A binder for this OmpA-like domain-containing protein from Gammaproteobacteria faced a mixed surface: loops and helices that set aromatic rings, prolines and aliphatic side chains among charges and exposed backbone. The chemical problem was to cover the greasy parts without depriving the polar groups of partners.

The target sequence was: MKPTVHQYALIALLLGGVAISGCSSTPSAEPVEEPVAQTEPEPVFVPVQKPTPEVTAVEAEPVLAVHKKTVYFEFDSAQLTEESRRELKQLITTAQKSDLENSRIVIQGHADAIGPEIYNDTLSRERAKSVESFLKANLDPEQWKVEGFGESQPIASNENPNGREQNRRVVVEYISSNKPLAMMQ

The starting minibinder, a helical protein of 90 residues, was: NLKMLILIMIQNILELEKMLEKYGKDAEKDIKKIQKDYEKGAKKFEKVIEKNPDPESKEVKKIAKEFMKVNKKTMKSMYKVADKQYAKNQ

Folding the sequences together gives this model.
């Protein structure tokens, strides 16, 4: 006796089902065929000047300092690897050397595209929480922001193993500010 | 918790159907085996939930853990199929 497609359809209806009809894929709003009477004058008004930021010899300390690390996970795991622990320790050391106010840690978890989206939403949040737990042992910022994005923000192709490894990640940003001396008085 | 497992089940069923369509005959045998094995686990899960939907009961907690293992095994098998198909184009 097999579970029938009917049973699965009933369950899908109860849970809101699969959204198959949407043109959720894109606000393309149609091939908005703009009247491309594009007479753009060619030109290229391409602004080419990228102002090369000239170095300024002495700058006030940045208003915001951001220290970023990305750590990676094995398939179906929210356990920190040894490499990930080493990377997070570097971030901890850097953050502890800072004399900072208004500090915040933002932790964003991600997954690759294999498997159900809702499972990957949960897994990505669990990955972010694993990182948070590790950092909380040594850091006490004013704010924590911990999010999971599931598979929605890939940085590499999900069609090959190397790309999937890159997508199984958590991005950590330690954000802090220090008032420049010129502003303190 | 049980709602999460039901959603996972629905999406895994749909994902396997999408993989069958995407990879065609090259992976048909492998994917059909994964579907068959998944249906077995899904049937056990449904049977227990139909008798007793109380998520706090020991029997429901046990089958939920067992079915989560089935879901994880299924996802691992999906990875193997995807990797195999990619390797054919190396």
């Amino acid at each position: 006796m097999k579970p029938t497609v009917h049973q699965y359809a009933l369950i899908a209806l109860l849970l809101g089902g699969v959204a198959i009809s949407g043109c959720s894929s894109t606000p393309s709003a149609e091939p908005v065929e703009e009247p491309v009477a594009q007479t753009e004058p060619e030109p290229v008004f391409v602004p080419v000047q990228k102002p090369t930021p000239e170095v300024t010899a002495v700058e006030a300390e940045p208003v915001l300092a951001v220290h970023k690390k990305t750590v990676y996970f094995e398939f179906d795991s929210a356990q920190l690897t040894e490499e990930s622990r080493r990377e997070l320790k570097q971030l901890i050391t850097t953050a502890q050397k800072s004399d900072l106010e208004n500090s915040r840690i933002v932790i964003q978890g991600h997954a690759d595209a294999i498997g159900p989206e809702i499972y990957n939403d949960t897994l990505s949040r669990e990955r972010a929480k694993s990182v948070e737990s590790f950092l909380k042992a040594n850091l006490d910022p004013e704010q924590w922001k911990v999010e999971g994005f599931g598979e929605s923000q890939p940085i590499a192709s999900n069609e090959n193993p190397n790309g999937r490894e890159q997508n199984r990640r958590v991005v950590v940003e330690y954000i802090s500010s220090n008032k420049p001396l010129a502003m303190m008085q | 918790n049980l709602k999460m497992l039901i959603l996972i089940m629905i999406q895994n069923i749909l994902e396997l159907e999408k993989m069958l369509e995407k990879y065609g005959k090259d992976a048909e045998k492998d994917i059909k085996k994964i579907q068959k094995d998944y249906e077995k686990g899904a049937k056990k899960f449904e049977k227990v939930i139909e008798k007793n939907p109380d998520p706090e009961s020991k029997e429901v907690k046990k089958i939920a853990k067992e079915f989560m293992k089935v879901n994880k095994k299924t996802m691992k098998s999906m990875y193997k199929v995807a990797d195999k198909q990619y390797a054919k184009n190396q």

All structures and outcomes below were computed from a structural model and have not been verified by experiment.

The first swap was Y86->W in binder helix 3, where tyrosine rested against target loop residues N160 and P161. The design scored above the start and became the working design. Tryptophan lay against the same residues, so its broader ring probably covered that patch more fully.

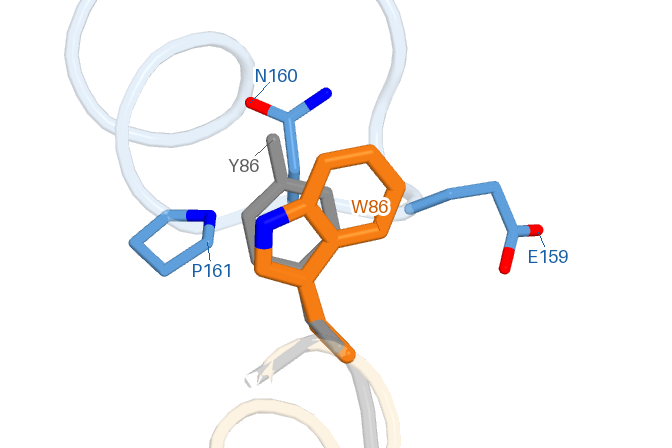
Y86->W is shown with the old side chain in gray, the new one in orange, and target E159, N160 and P161 in blue. Here and below, any dashes link polar atoms that lie close in one sampled model; the text follows the consensus of the predictions, so the two can differ.

In helix 1, Q11->W replaced a glutamine that touched target P116 and hydrogen-bonded to the backbone of E117 and I118. Predicted binding was about unchanged, and the swap was set aside. The binder shifted, putting W11 against target I114, G115 and P116. Binder M4 reached target Y119, while binder L7, N12 and K22 lost contacts. New packing may have roughly offset what was given up.

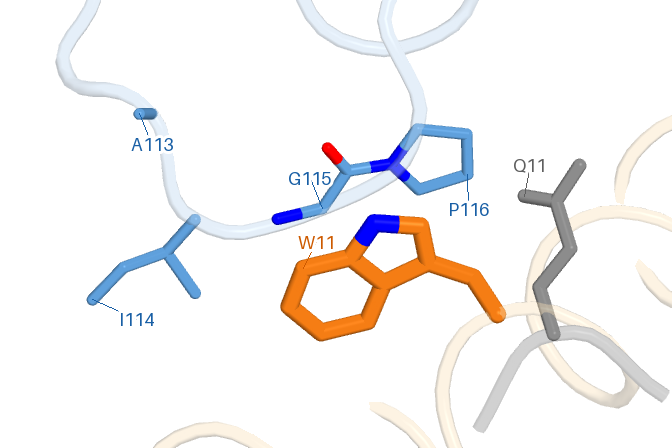
Q11->W is overlaid beside target A113, I114, G115 and P116.

Next door, N12->V changed another binder residue that leaned on target P116. This design scored level with the working design, which kept N12. Valine still met the proline in a shifted pose, with binder E15 gaining target G115 and binder Y79 leaving target R164. The amide was apparently dispensable.

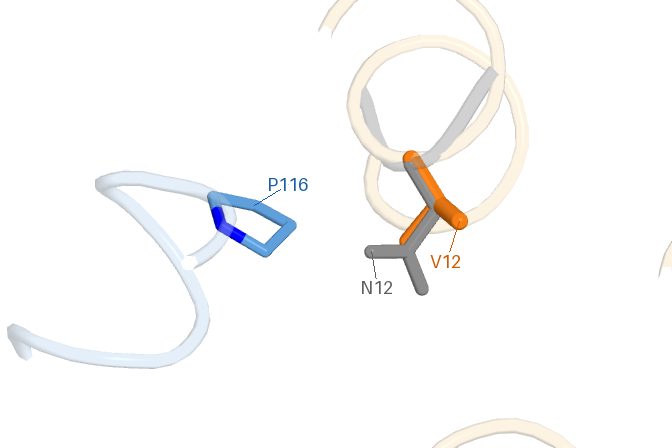
N12->V is overlaid next to target P116.

I10->V shortened a helix 1 residue that had no consistent partner on the target. No real change in binding was expected, and I10 stayed. Valine picked up target L13, a contact that seemed to add little.

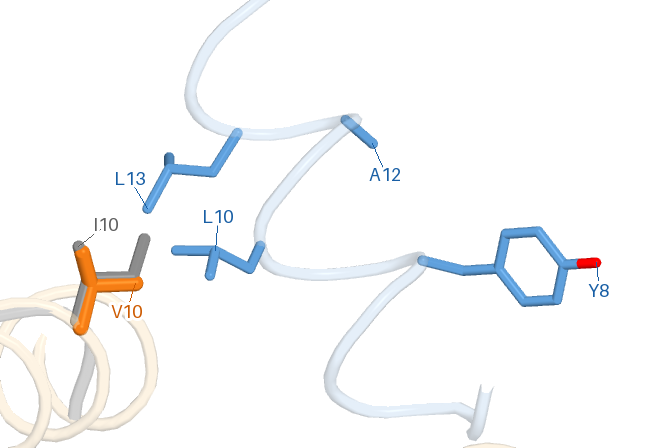
I10->V appears with target Y8, L10, A12 and L13.

On helix 3, D83->Y replaced an aspartate that formed a salt bridge with target R164. The design was expected to be a far weaker binder and was dropped. The model could not place it reliably on the target, so its contacts were unknown. Losing the charge pair and having to accommodate a bulky ring were both plausible causes.

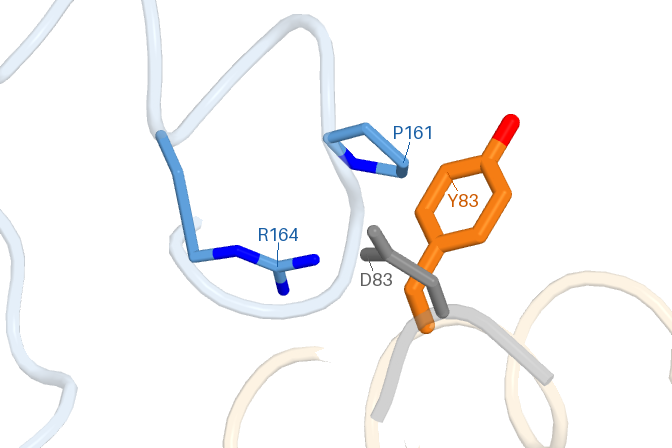
D83->Y is laid onto the earlier design's pose near target P161 and R164.

D83->E lengthened that same partner of target R164 by one methylene. The swap was predicted to impair binding, so aspartate remained. Glutamate lay against target P161 without forming the salt bridge. Binder K72 gained a hydrogen bond to target Y119, and binder Y79 lost target D112 and R164. Together, the swaps at this position suggested that the arginine needed a negative charge at a particular reach.

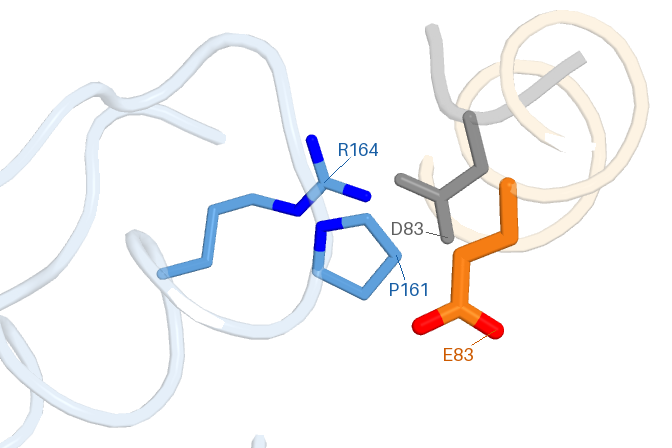
D83->E is shown with target P161 and R164.

K76->M removed the charge from a helix 3 lysine that lay against target F75. It scored below the working design and was discarded. Methionine still touched F75, and binder I8 gained target I118, but binder Q11 lost its hydrogen bond to the I118 backbone and binder Y79 parted from target D112. The cost may therefore have arisen indirectly, elsewhere in the interface.

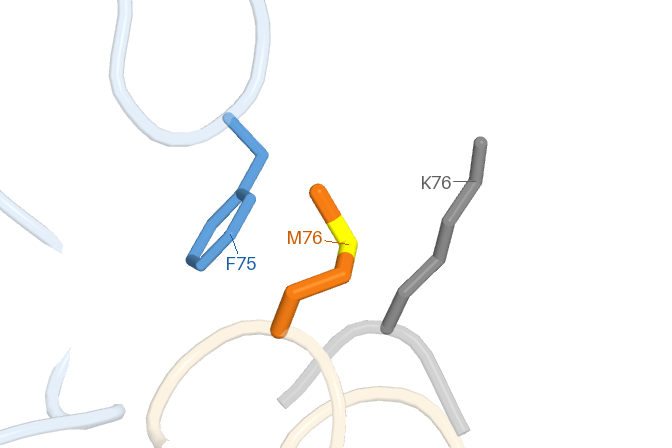
K76->M is drawn beside target F75.

Back in helix 1, I13->Q put an amide in place of an isoleucine that only grazed target Y8. This was predicted to improve binding, and Q13 joined W86 in the working design. Glutamine hydrogen-bonded to target Q7, probably a better use of the position than marginal hydrophobic contact. Binder Y79 again lost target D112, so that loss alone was unlikely to explain the earlier setbacks.

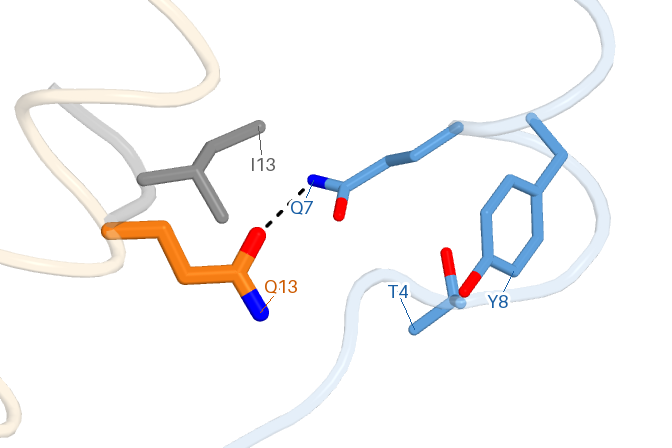
I13->Q appears with target T4, Q7 and Y8.

K22->N exchanged the helix 1 lysine that formed a salt bridge with target E159. The prediction hardly moved, and K22 was retained. Asparagine found no lasting contact, implying that this bridge contributed little. Charge pairs often do little when water solvates the separated partners about as well.

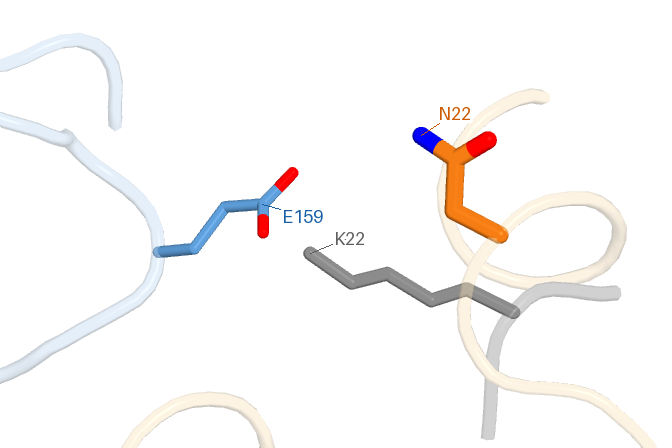
K22->N is shown near target E159.

Q11->W was then made in the working design carrying Q13, where Q11 still touched target P116 and bonded to the backbone of E117 and I118. This time the design scored far below the working design, and Q11 stayed. Tryptophan again met target I114, G115 and P116 in a shifted pose. Binder M4 and K72 gained contacts, but binder N12, M68 and M75 lost target P116, Y119 and F75, respectively. Disturbing helix 3 packing on top of losing the backbone bonds may explain why the same swap cost more in this background.

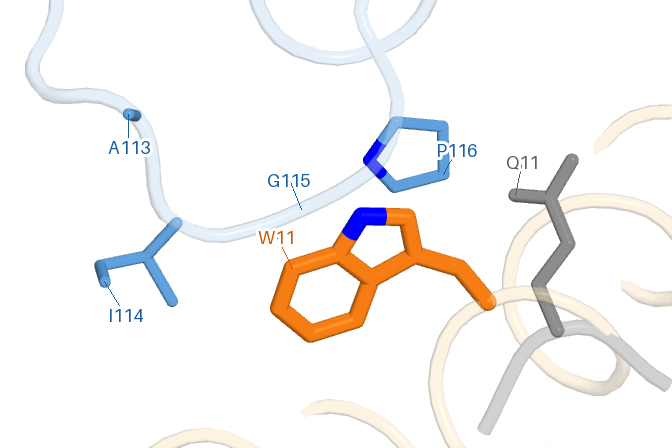
Q11->W in the Q13 background is overlaid beside target A113, I114, G115 and P116.

N12->G removed a binder side chain that rested on target P116. The design was expected to bind about as well and was not adopted. Glycine only brushed the proline, while binder Y79 regained its hydrogen bond to target D112. As with valine, the position seemed to depend little on its side chain.

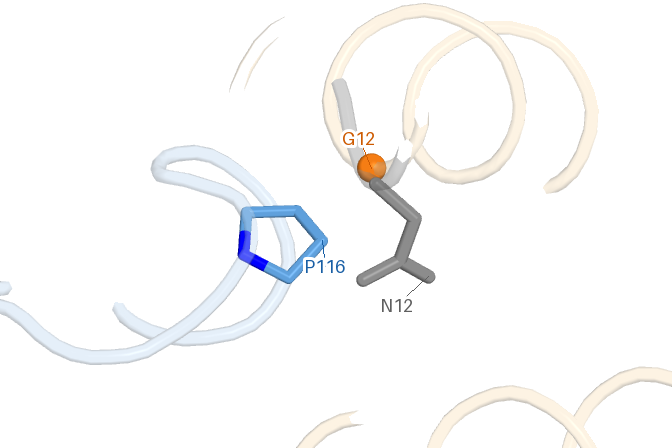
N12->G is drawn next to target P116.

In helix 3, A82->T enlarged an alanine in glancing contact with target I114 and R164. It scored on a par with the working design, which kept alanine. Threonine skimmed those residues and target E159, presumably too lightly to matter.

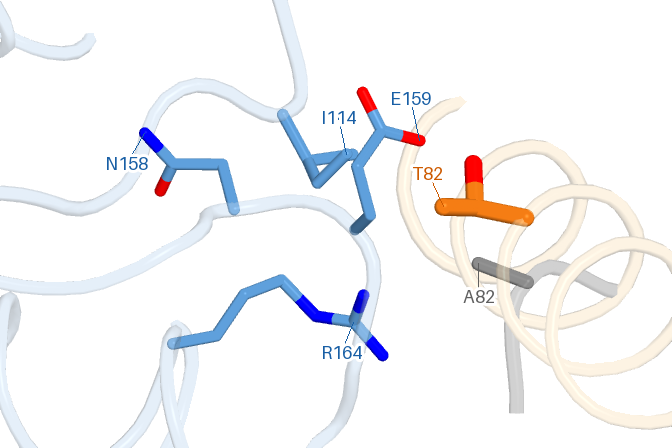
A82->T appears among target I114, N158, E159 and R164.

M9->Q altered a helix 1 methionine that had no persistent target contact in the working design. The swap was predicted to be neutral and was left out. Glutamine found no partner either, consistent with a position that did little for the interface.

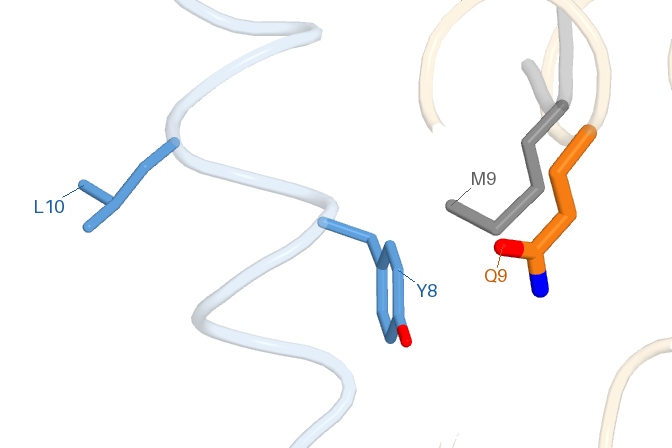
M9->Q is shown with target Y8 and L10.

Y79->K replaced a helix 3 tyrosine that at this stage sat against target F75 and I114 and hydrogen-bonded to target R168. The result was expected to be a stronger binder and became the working design. Lysine kept only the F75 contact, while binder Q13 and E39 gained contact with target M1. The local contacts did not explain the gain, although the added packing elsewhere may have helped.

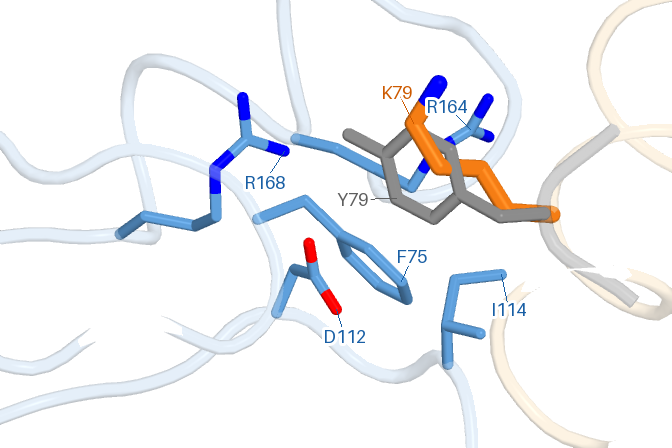
Y79->K is drawn with target F75, D112, I114, R164 and R168.

I8->V trimmed a helix 1 isoleucine nestled against target I118 and Y119. Expected binding stayed much the same, and I8 was kept. Valine held both contacts, though binder E39 lost target M1. The smaller branched side chain apparently sufficed.

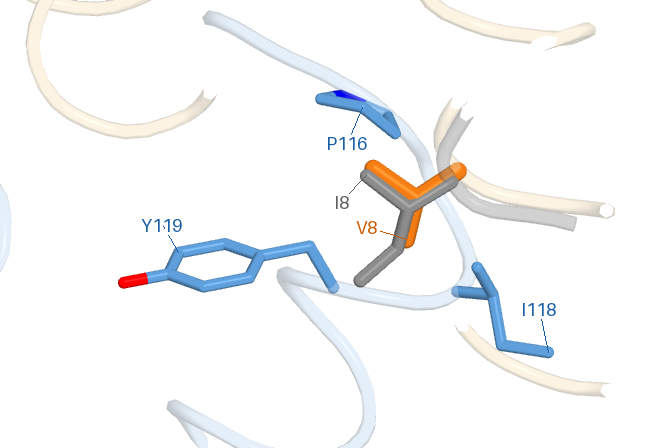
I8->V appears beside target P116, I118 and Y119.

The best design overall combined Y86->W, I13->Q and Y79->K. It was expected to be a far stronger binder than the start, and its interface was modelled with confidence.

Its sequence was: NLKMLILIMIQNQLELEKMLEKYGKDAEKDIKKIQKDYEKGAKKFEKVIEKNPDPESKEVKKIAKEFMKVNKKTMKSMKKVADKQWAKNQ

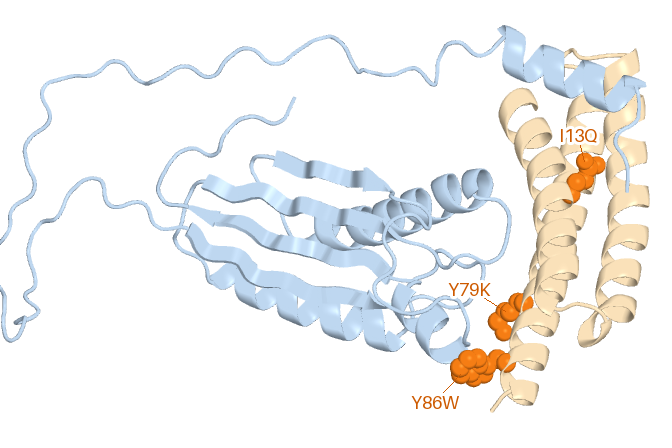
The whole final complex is shown with the target in pale blue, the binder in pale orange, and the side chains changed by Y86->W, I13->Q and Y79->K as orange spheres.

Taken together, the predictions favored a binder with precisely placed polar groups around a hydrophobic patch. Binder L7, I8, M68 and M75 covered the surface formed by target F75, P116, I118 and Y119, although only position 8 among these was varied. The clearest polar preferences were glutamine at binder position 11, facing the backbone of target E117 and I118, and a short acid at 83, facing target R164. The predictions also favored a broad aromatic ring at binder position 86 over target N160 and P161, glutamine at 13 near the target's N-terminus, and lysines at 76 and 79, which each lay against target F75 when tested.

Binder positions 8, 9, 10, 12, 22 and 82 tolerated the swaps tried, with no predicted benefit. The choices to avoid, according to the predictions, were a longer acid or an aromatic ring at 83, methionine at 76, and tryptophan at 11, which was neutral in one background and very costly in another.